The target is a VWFA domain-containing protein from Clupeocephala, possibly a single domain of it.

Target sequence: MCREIPLELVFVIDSSESVGPENFEVVKDFVNAIIDQFTVSQEASRIGVVHYSHLNTVVVDLQQQSSREEIKAAVRAMPYLGEGTFTGSAMLQARKVFRDSRPHVRKVAVVLTNVLLDQRDLVQFKETASENHAEGIEVLIIGVVKKTDPLYEEFLSEMKTVASDPKEEHVYIIDDFLLLPAIVMRNKMC

Starting minibinder sequence: SRREQREELRAVRAEQVARVRQFMAENPDPDPSEETIERPEALVEQLKREYEEAAAEIARRAQ

Backbone model:
């Protein structure tokens, strides 16, 4: 379990059509496995969860006084939405969640997605990415995409827009959702 | 039918997810050594091959 270093940690979780309900179960397992790495309390790590597709919901707020197990149950209860991909709007919601963050505590957003955002959300996406970086929100993105995908380069560019610098430390690319456990096992995120 | 094929492929994926879940339950605090880290990737490579084989078999049966 991670040490008691104070942290504001917000997951931004894609539930769009391209994910699929079976893969979404792996995503929930991943989120909960990462949460298990932290000491969850109002004085140590605080957890937020934003779930999105065409709309977004704050599943867990940072000031919510839930135990680790209550947070994990809430994550497990998230329904698969299977709709559009409004990543920019979800990132804006995450920024709003961070408004309740503690002063001088590290703020990390973990974004998990496998598909290009809906173009109707492009302006919000670019504006929010810039605002997050300016406010010291560290953004780490996990992209699920095959190098053979004809949209690979466009998706990579999108991920780099949202991720913090240096990009090589904040952009993780895997080609199958089933590789999410490898991220947990290799990259203890504390 | 194509719907039946999709349902069979989803069942294959659900089984793959179960196998990965079992692997993680058996390795709850893995040694960060290269051997431990590389095992999930080897399992996933095997599952990808099995999925391709299952998809081909399902398509053959639908003809």
């Amino acid at each position: 379990m991670c040490r008691e270093i104070p942290l504001e940690l917000v997951f931004v979780i894609d539930s769009s059509e391209s994910v699929g309900p079976e893969n979404f179960e792996v995503v929930k397992d991943f989120v909960n496995a990462i949460i298990d790495q932290f000491t969850v309390s109002q004085e140590a790590s605080r957890i937020g969860v934003v779930h999105y597709s065409h709309l977004n919901t704050v599943v867990v707020d940072l000031q919510q006084q839930s135990s680790r197990e209550e947070i994990k149950a809430a994550v497990r209860a998230m329904p698969y939405l299977g709709e559009g991909t409004f990543t920019g709007s979800a990132m804006l919601q995450a920024r709003k969640v961070f408004r309740d963050s503690r002063p001088h505590v590290r703020k990390v957003a973990v974004v998990l997605t496998n598909v290009l955002l809906d173009q109707r959300d492009l302006v919000q996406f670019k504006e929010t990415a810039s605002e997050n970086h300016a406010e010291g929100i560290e953004v780490l993105i996990i992209g699920v995409v095959k190098k053979t995908d004809p949209l690979y380069e466009e998706f990579l560019s999108e991920m780099k827009t949202v991720a913090s610098d240096p990009k090589e430390e904040h952009v993780y690319i895997i080609d199958d959702f089933l590789l999410l456990p490898a991220i947990v096992m290799r990259n203890k995120m504390c | 039918s194509r719907r039946e094929q999709r349902e069979e492929l989803r069942a294959v994926r659900a089984e793959q997810v179960a196998r990965v879940r079992q692997f993680m339950a058996e390795n709850p605090d893995p040694d960060p050594s290269e051997e431990t880290i590389e095992r999930p990737e080897a399992l996933v490579e095997q599952l990808k091959r099995e999925y391709e084989e299952a998809a081909a078999e399902i398509a053959r049966r639908a003809q």

All structures and binding changes described here are computed predictions, not laboratory measurements.

As a result of the binder swaps Val20Lys, Asp29Val and Leu47Val, predicted affinity decreases. In the starting design, Val20 in helix 1 rests against target Leu178, Leu47 in helix 2 grazes it, and loop residue Asp29 has no regular partner. The mutant cannot be placed reliably, but a charge beside that leucine is a plausible liability. The starting design remains the current lead.

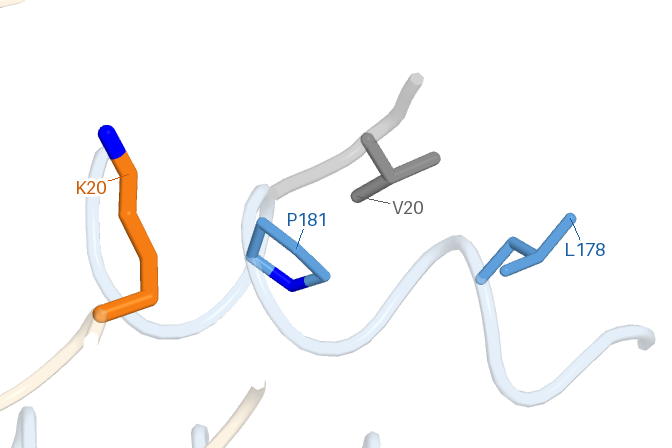
Val20Lys is overlaid on the earlier pose near target Leu178 and Pro181, with the old side chain gray, the new one orange and target residues blue. Dashes in these pictures mark polar contacts in a single prediction; the discussion ignores those that don't recur across predictions.

Arg13Trp with Lys48Asn disfavors binding in the prediction. Arg13, in helix 1, forms a salt bridge with target Asp176, hydrogen-bonds to Asn23 and lies against Glu22 and Leu178. Lys48, in helix 2, pairs with target Asp175. The mutant's placement is uncertain, probably because two positive charges are withdrawn from an acidic patch.

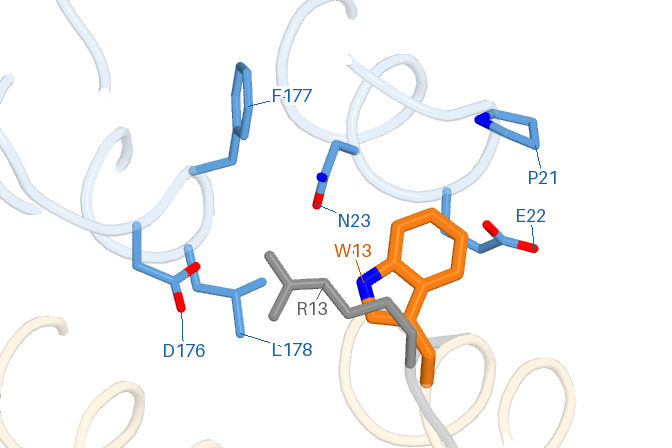
Arg13Trp is overlaid on the earlier pose near target Glu22, Asn23, Asp176 and Leu178.

Once Arg13Asp, Gln16Met and Lys48Arg are introduced, the modelled interaction weakens. No dependable arrangement emerges. Arg48 conserves charge and Met16 could suit target Leu178, which Gln16 touches, so suspicion falls on Asp13, likely repelled by target Asp176.

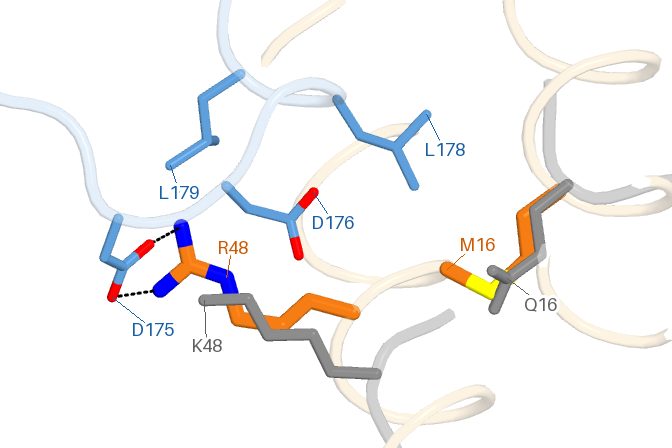
Lys48Arg and Gln16Met are shown with target Asp175, Asp176, Leu178 and Leu179.

When introduced into helix 1, Glu7Ala and Arg10His improve predicted binding. His10 trades the arginine's salt bridge with target Glu22 for a hydrogen bond, and its ring also meets Pro21. Position 7 has no lasting contact either way, although alanine favors helices and removes a negative charge. Either swap could be responsible, and this mutant becomes the current lead.

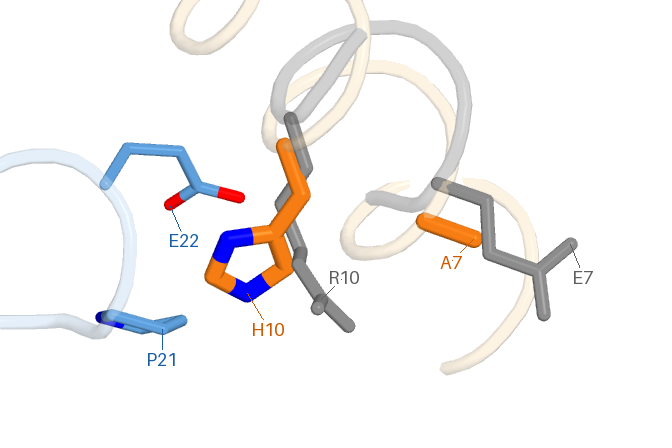
Arg10His and Glu7Ala are shown with target Pro21 and Glu22.

With Ala7Glu, His10Arg and Gln22Glu, computed affinity falls. The first two restore the starting residues, so the salt bridge to target Glu22 returns and the Pro21 contact goes. Binder position 22 stays clear of the target. The result agrees with the previous mutant without separating positions 7 and 10.

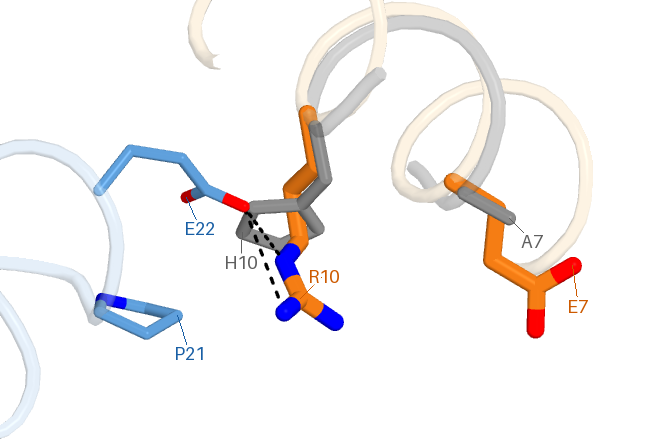
His10Arg and Ala7Glu are shown with target Pro21 and Glu22.

His10Arg with Arg21His strongly disfavors modelled binding. In the current lead, Arg21 of helix 1 forms salt bridges with target Glu25 and Asp29, despite the nearby positive charge of Arg76. A shorter, mostly neutral histidine would struggle to replace them, which may be why the complex is poorly defined.

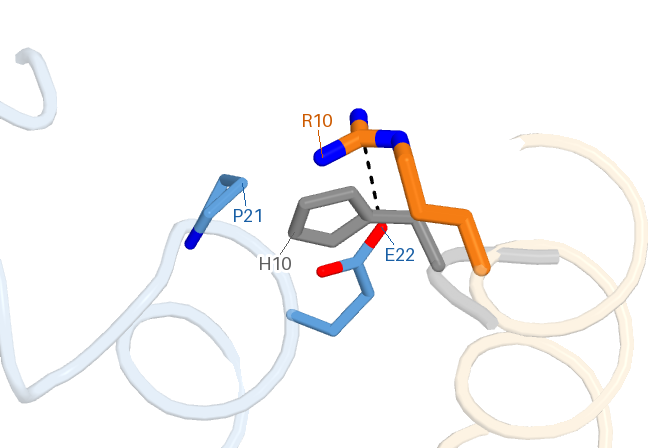
His10Arg is shown with target Pro21 and Glu22.

Once His10Tyr and Arg21Ala are introduced, the predicted interaction weakens sharply. The mutant finds no clear position. Alanine cannot pair with target Glu25 or Asp29, and the larger Tyr10 ring may fit differently against Pro21 and Glu22.

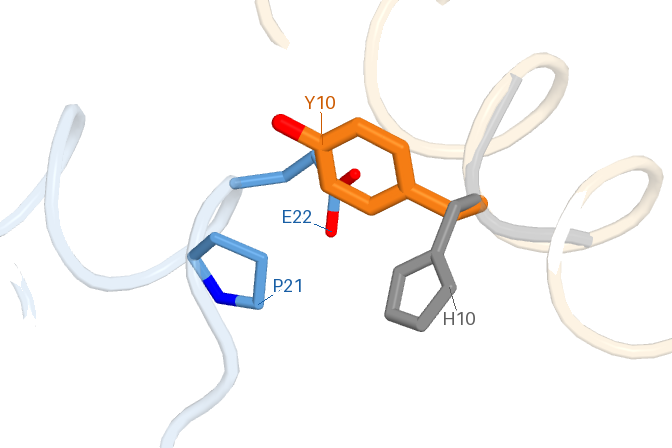
His10Tyr is overlaid on the earlier pose beside target Pro21 and Glu22.

Together, Asn27Ala, Glu41Gln and Lys48Gly greatly impair predicted binding. Loop residue Asn27 only brushes target Met185, but Glu41 and Lys48 tie helix 2 to target Arg186 and Asp175. Removing both charges, and adding a helix-destabilizing glycine, probably explains the unsettled model.

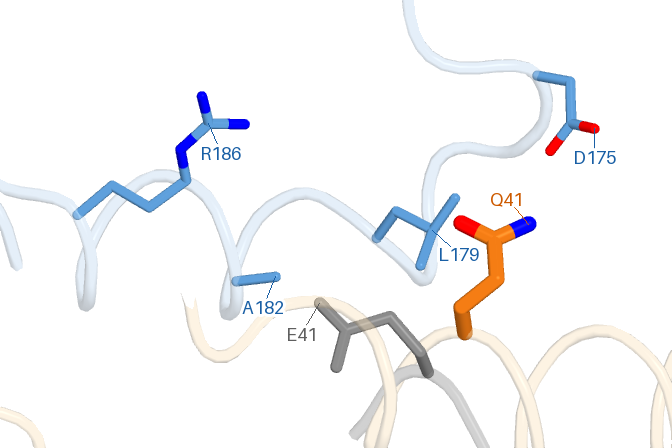
Glu41Gln is shown with target Leu179, Ala182 and Arg186.

As a result of Met24Ile and Val44Ile, expected affinity drops steeply. Met24, in helix 1, covers target Pro181 and Met185, while Val44, in helix 2, nestles against Leu178 and Leu179. Both swaps stay hydrophobic, yet the mutant has no trustworthy placement, suggesting that shape matters at one or both sites.

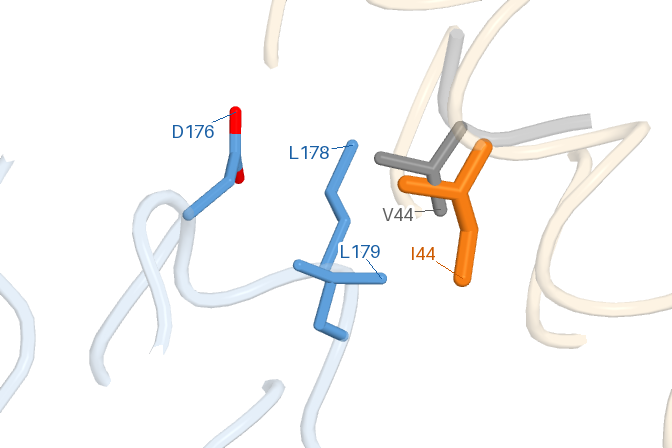
Val44Ile is shown with target Asp176, Leu178 and Leu179.

The combination of Asn27Ala, Arg39Asp and Lys48Arg heavily disfavors computed binding, leaving the binder's position unresolved. The old contacts explain little: Asn27 is marginal, Arg39 in helix 2 has no steady partner, and Arg48 could in principle still pair with target Asp175.

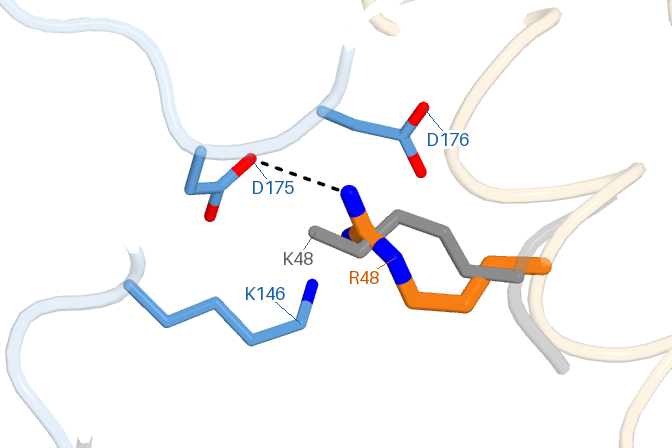
Lys48Arg is shown with target Lys146, Asp175 and Asp176.

Once Ala14Leu, Val44Gly and Lys48Glu are introduced, the modelled interaction becomes much weaker. Ala14, in helix 1, merely skims target Glu22. The other swaps look more costly, although no reliable structure confirms it: glycine removes the side chain covering target Leu178 and Leu179, and glutamate brings like charge to Asp175.

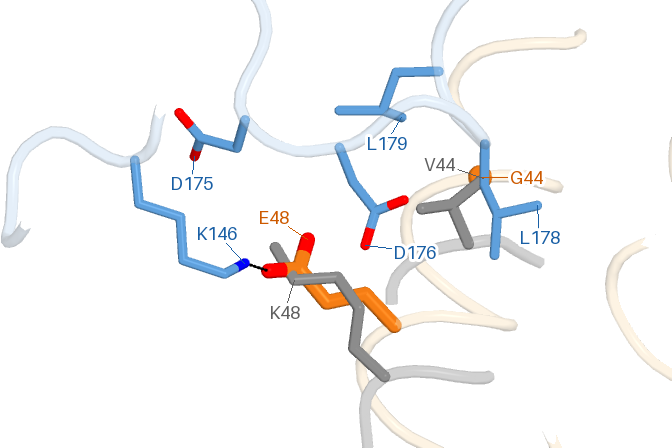
Lys48Glu and Val44Gly are shown with target Asp175, Asp176, Leu178 and Leu179.

When introduced into the current lead, His10Arg, Arg39Phe and Val44Leu severely impair predicted binding. Position 39 lies off the interface, Arg10 probably forfeits target Pro21, and Leu44 may crowd Leu178 and Leu179. With the docking uncertain, the blame cannot be divided.

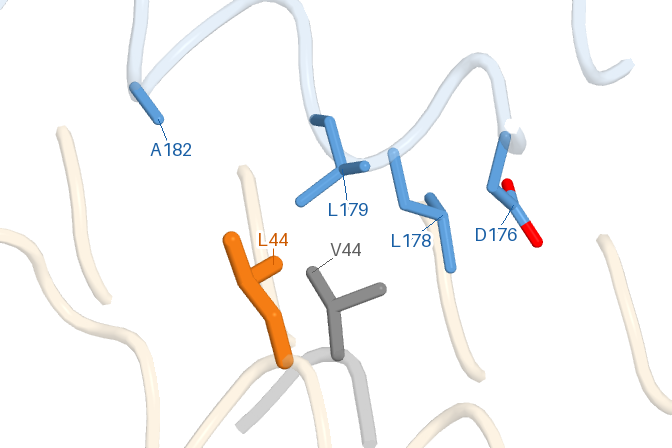
Val44Leu is shown with target Asp176, Leu178, Leu179 and Ala182.

Following Arg13Ser, Pro30Met and Pro40Trp, predicted affinity decreases greatly. Loop residue Pro30 touches target Met185, and Pro40, in helix 2, touches Ala182 and Met185. Serine is too short to reproduce the Arg13 network, so the ill-defined complex says little about tryptophan itself.

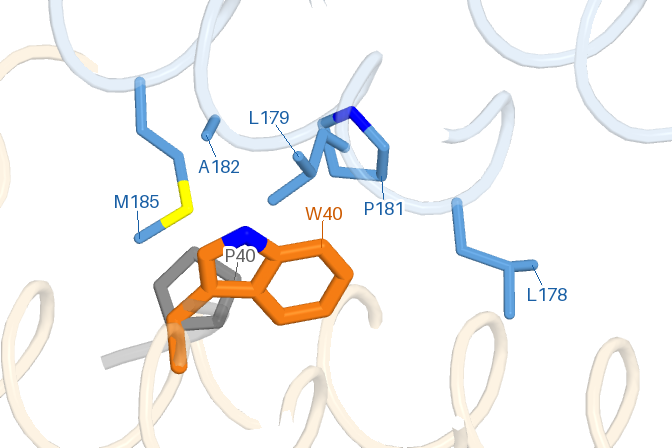
Pro40Trp is overlaid on the earlier pose near target Pro181, Ala182 and Met185.

The set His10Arg, Arg21His and Pro40Phe strongly favors binding in the prediction. Arg10 regains its salt bridge with target Glu22, while His21 keeps just a hydrogen bond to Asp29. Phe40 spreads over target Pro181 as well as Ala182 and Met185. Nearby, binder Pro32 takes over from Met24 against Met185, the Pro30 backbone hydrogen-bonds to target Lys188, and Glu34 pairs with target Arg186.

Because His10Arg and Arg21His fared very badly without it, Pro40Phe earns the credit. Its broad ring presumably covers this nonpolar patch better than proline does. The mutant becomes the current lead, with all three swaps.

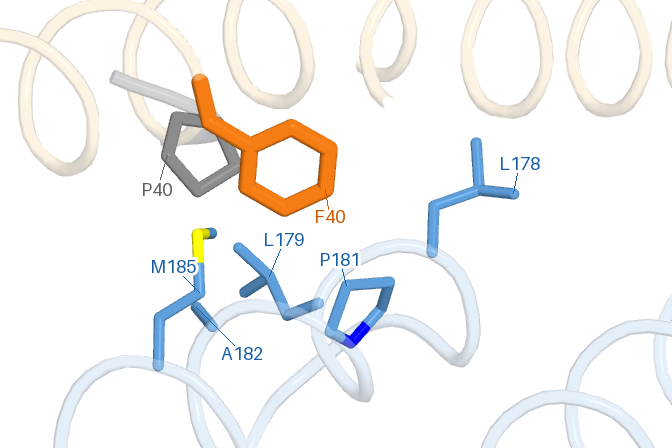
Pro40Phe is shown with target Leu178, Pro181, Ala182 and Met185.

Once Arg13Tyr and Glu38Ile are introduced, the computed interaction weakens. Position 38, in helix 2, only grazes target Arg186 before and after. Tyr13 retains Leu178 alone, and the binder shifts. Arg10 gives up its bridge to target Glu22 to take over Asn23 and Asp176, while Val17 leaves Glu22 and Val26. Those polar partners seem to attract an arginine even at a cost elsewhere.

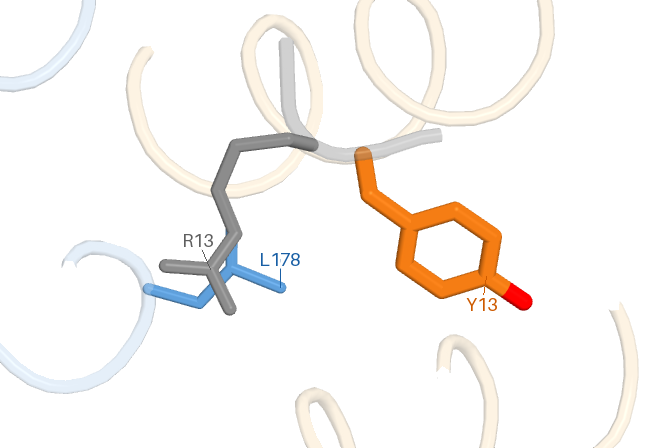
Arg13Tyr is shown with target Leu178, with the old binder overlaid on the new pose.

Applied together, Arg10Asn, Arg13Phe and His21Arg markedly impair modelled binding. Asn10 hydrogen-bonds to target Glu22 without pairing charges. Phe13 touches Glu22, Val26 and Leu178 but cannot bond to Asn23 or Asp176. Arg21 bridges to target Asp29, though close to Arg76. Binder Val20 and Leu47 also lose Leu178, so the added ring apparently fails to repay the lost polar bonds and packing.

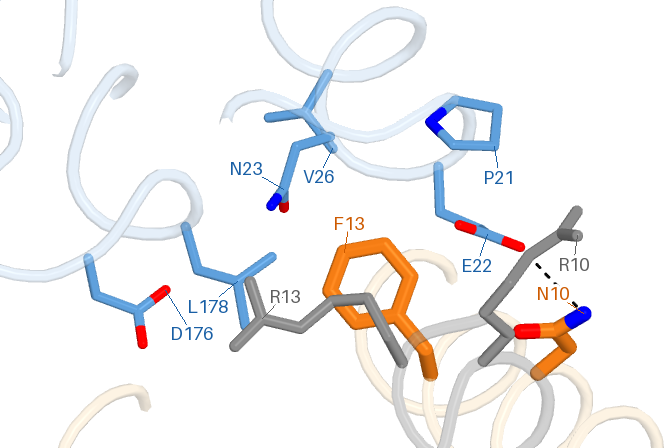
Arg13Phe and Arg10Asn are shown with target Glu22, Asn23, Val26, Asp176 and Leu178.

As a result of Val17Ala, Glu34Pro and Phe40His, expected affinity falls sharply, and the binder's location becomes doubtful. Each swap plausibly costs something. Alanine offers less surface to target Glu22 and Val26, proline cannot pair with Arg186, and histidine is more polar than the patch beneath Phe40.

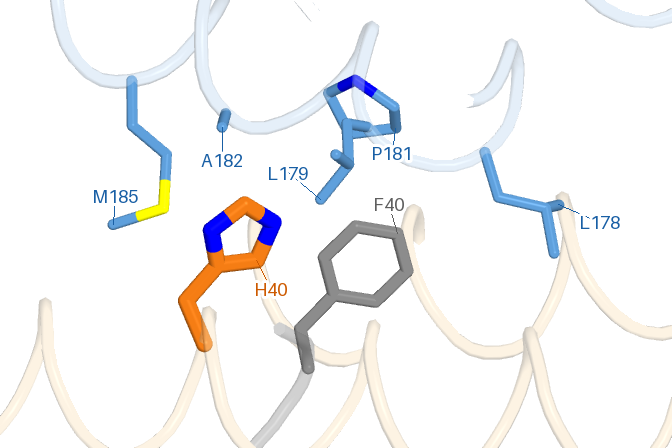
Phe40His is shown with target Pro181, Ala182 and Met185.

Ala14Asn, Val17Tyr and Val44Tyr together strongly disfavor predicted binding. Asn14 makes no lasting contact, but both tyrosines add some: Tyr17 reaches target Asn23 and Leu178, and Tyr44 hydrogen-bonds to Asp175 and Asp176. Meanwhile, binder Arg13 loses Glu22 and Asn23, and His21 loses Asp29. The bulky rings seem to displace better interactions than they create.

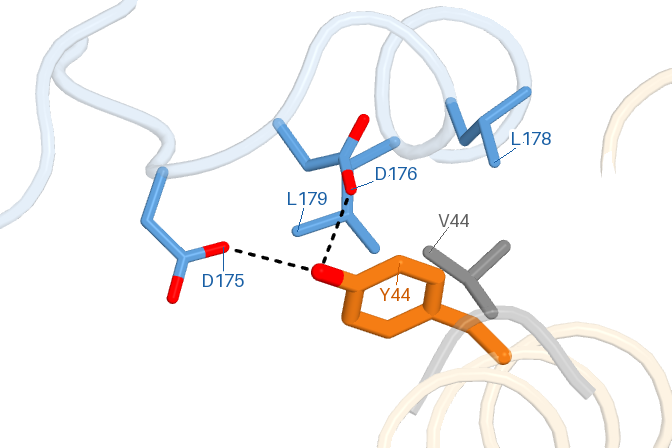
Val44Tyr is shown with target Asp175, Asp176, Leu178 and Leu179.

The best design overall carries Glu7Ala, Arg21His and Pro40Phe, with position 10 back at arginine. It has a confidently modelled interface and is predicted to bind far better than the start.

Final sequence: SRREQRAELRAVRAEQVARVHQFMAENPDPDPSEETIERFEALVEQLKREYEEAAAEIARRAQ

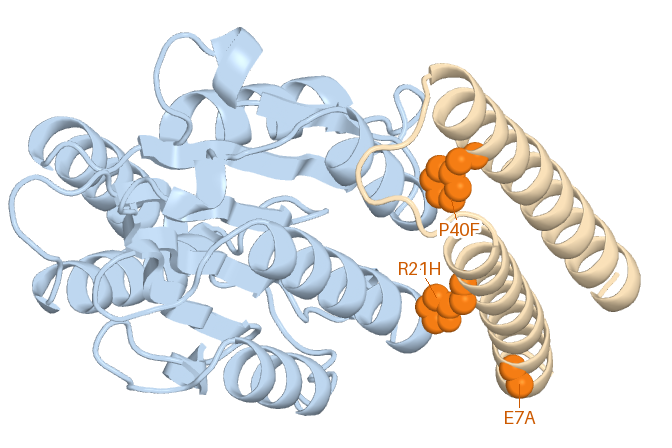
The final complex shows the target in pale blue and the binder in pale orange, with side chains that differ from the start as orange spheres.

For this target, the predictions favor a hydrophobic center bordered by matched charges. The clearest gain is phenylalanine at binder position 40, over target Pro181, Ala182 and Met185. Compact valines at 17, 20 and 44 cover target Val26, Leu178 and Leu179. Around them, the favored design has Arg13 facing Asn23 and Asp176, Lys48 facing Asp175, and Glu34 and Glu41 facing Arg186. Position 10 accommodates arginine or histidine against target Glu22, while His21 serves against Asp29 when Phe40 is present.

The predictions discourage replacing Arg13, removing or reversing the charge at 48, and resizing the valines, although each of these changes is seen only alongside other swaps. They also warn against adding bulk for the sake of new contacts when it dislodges existing ones.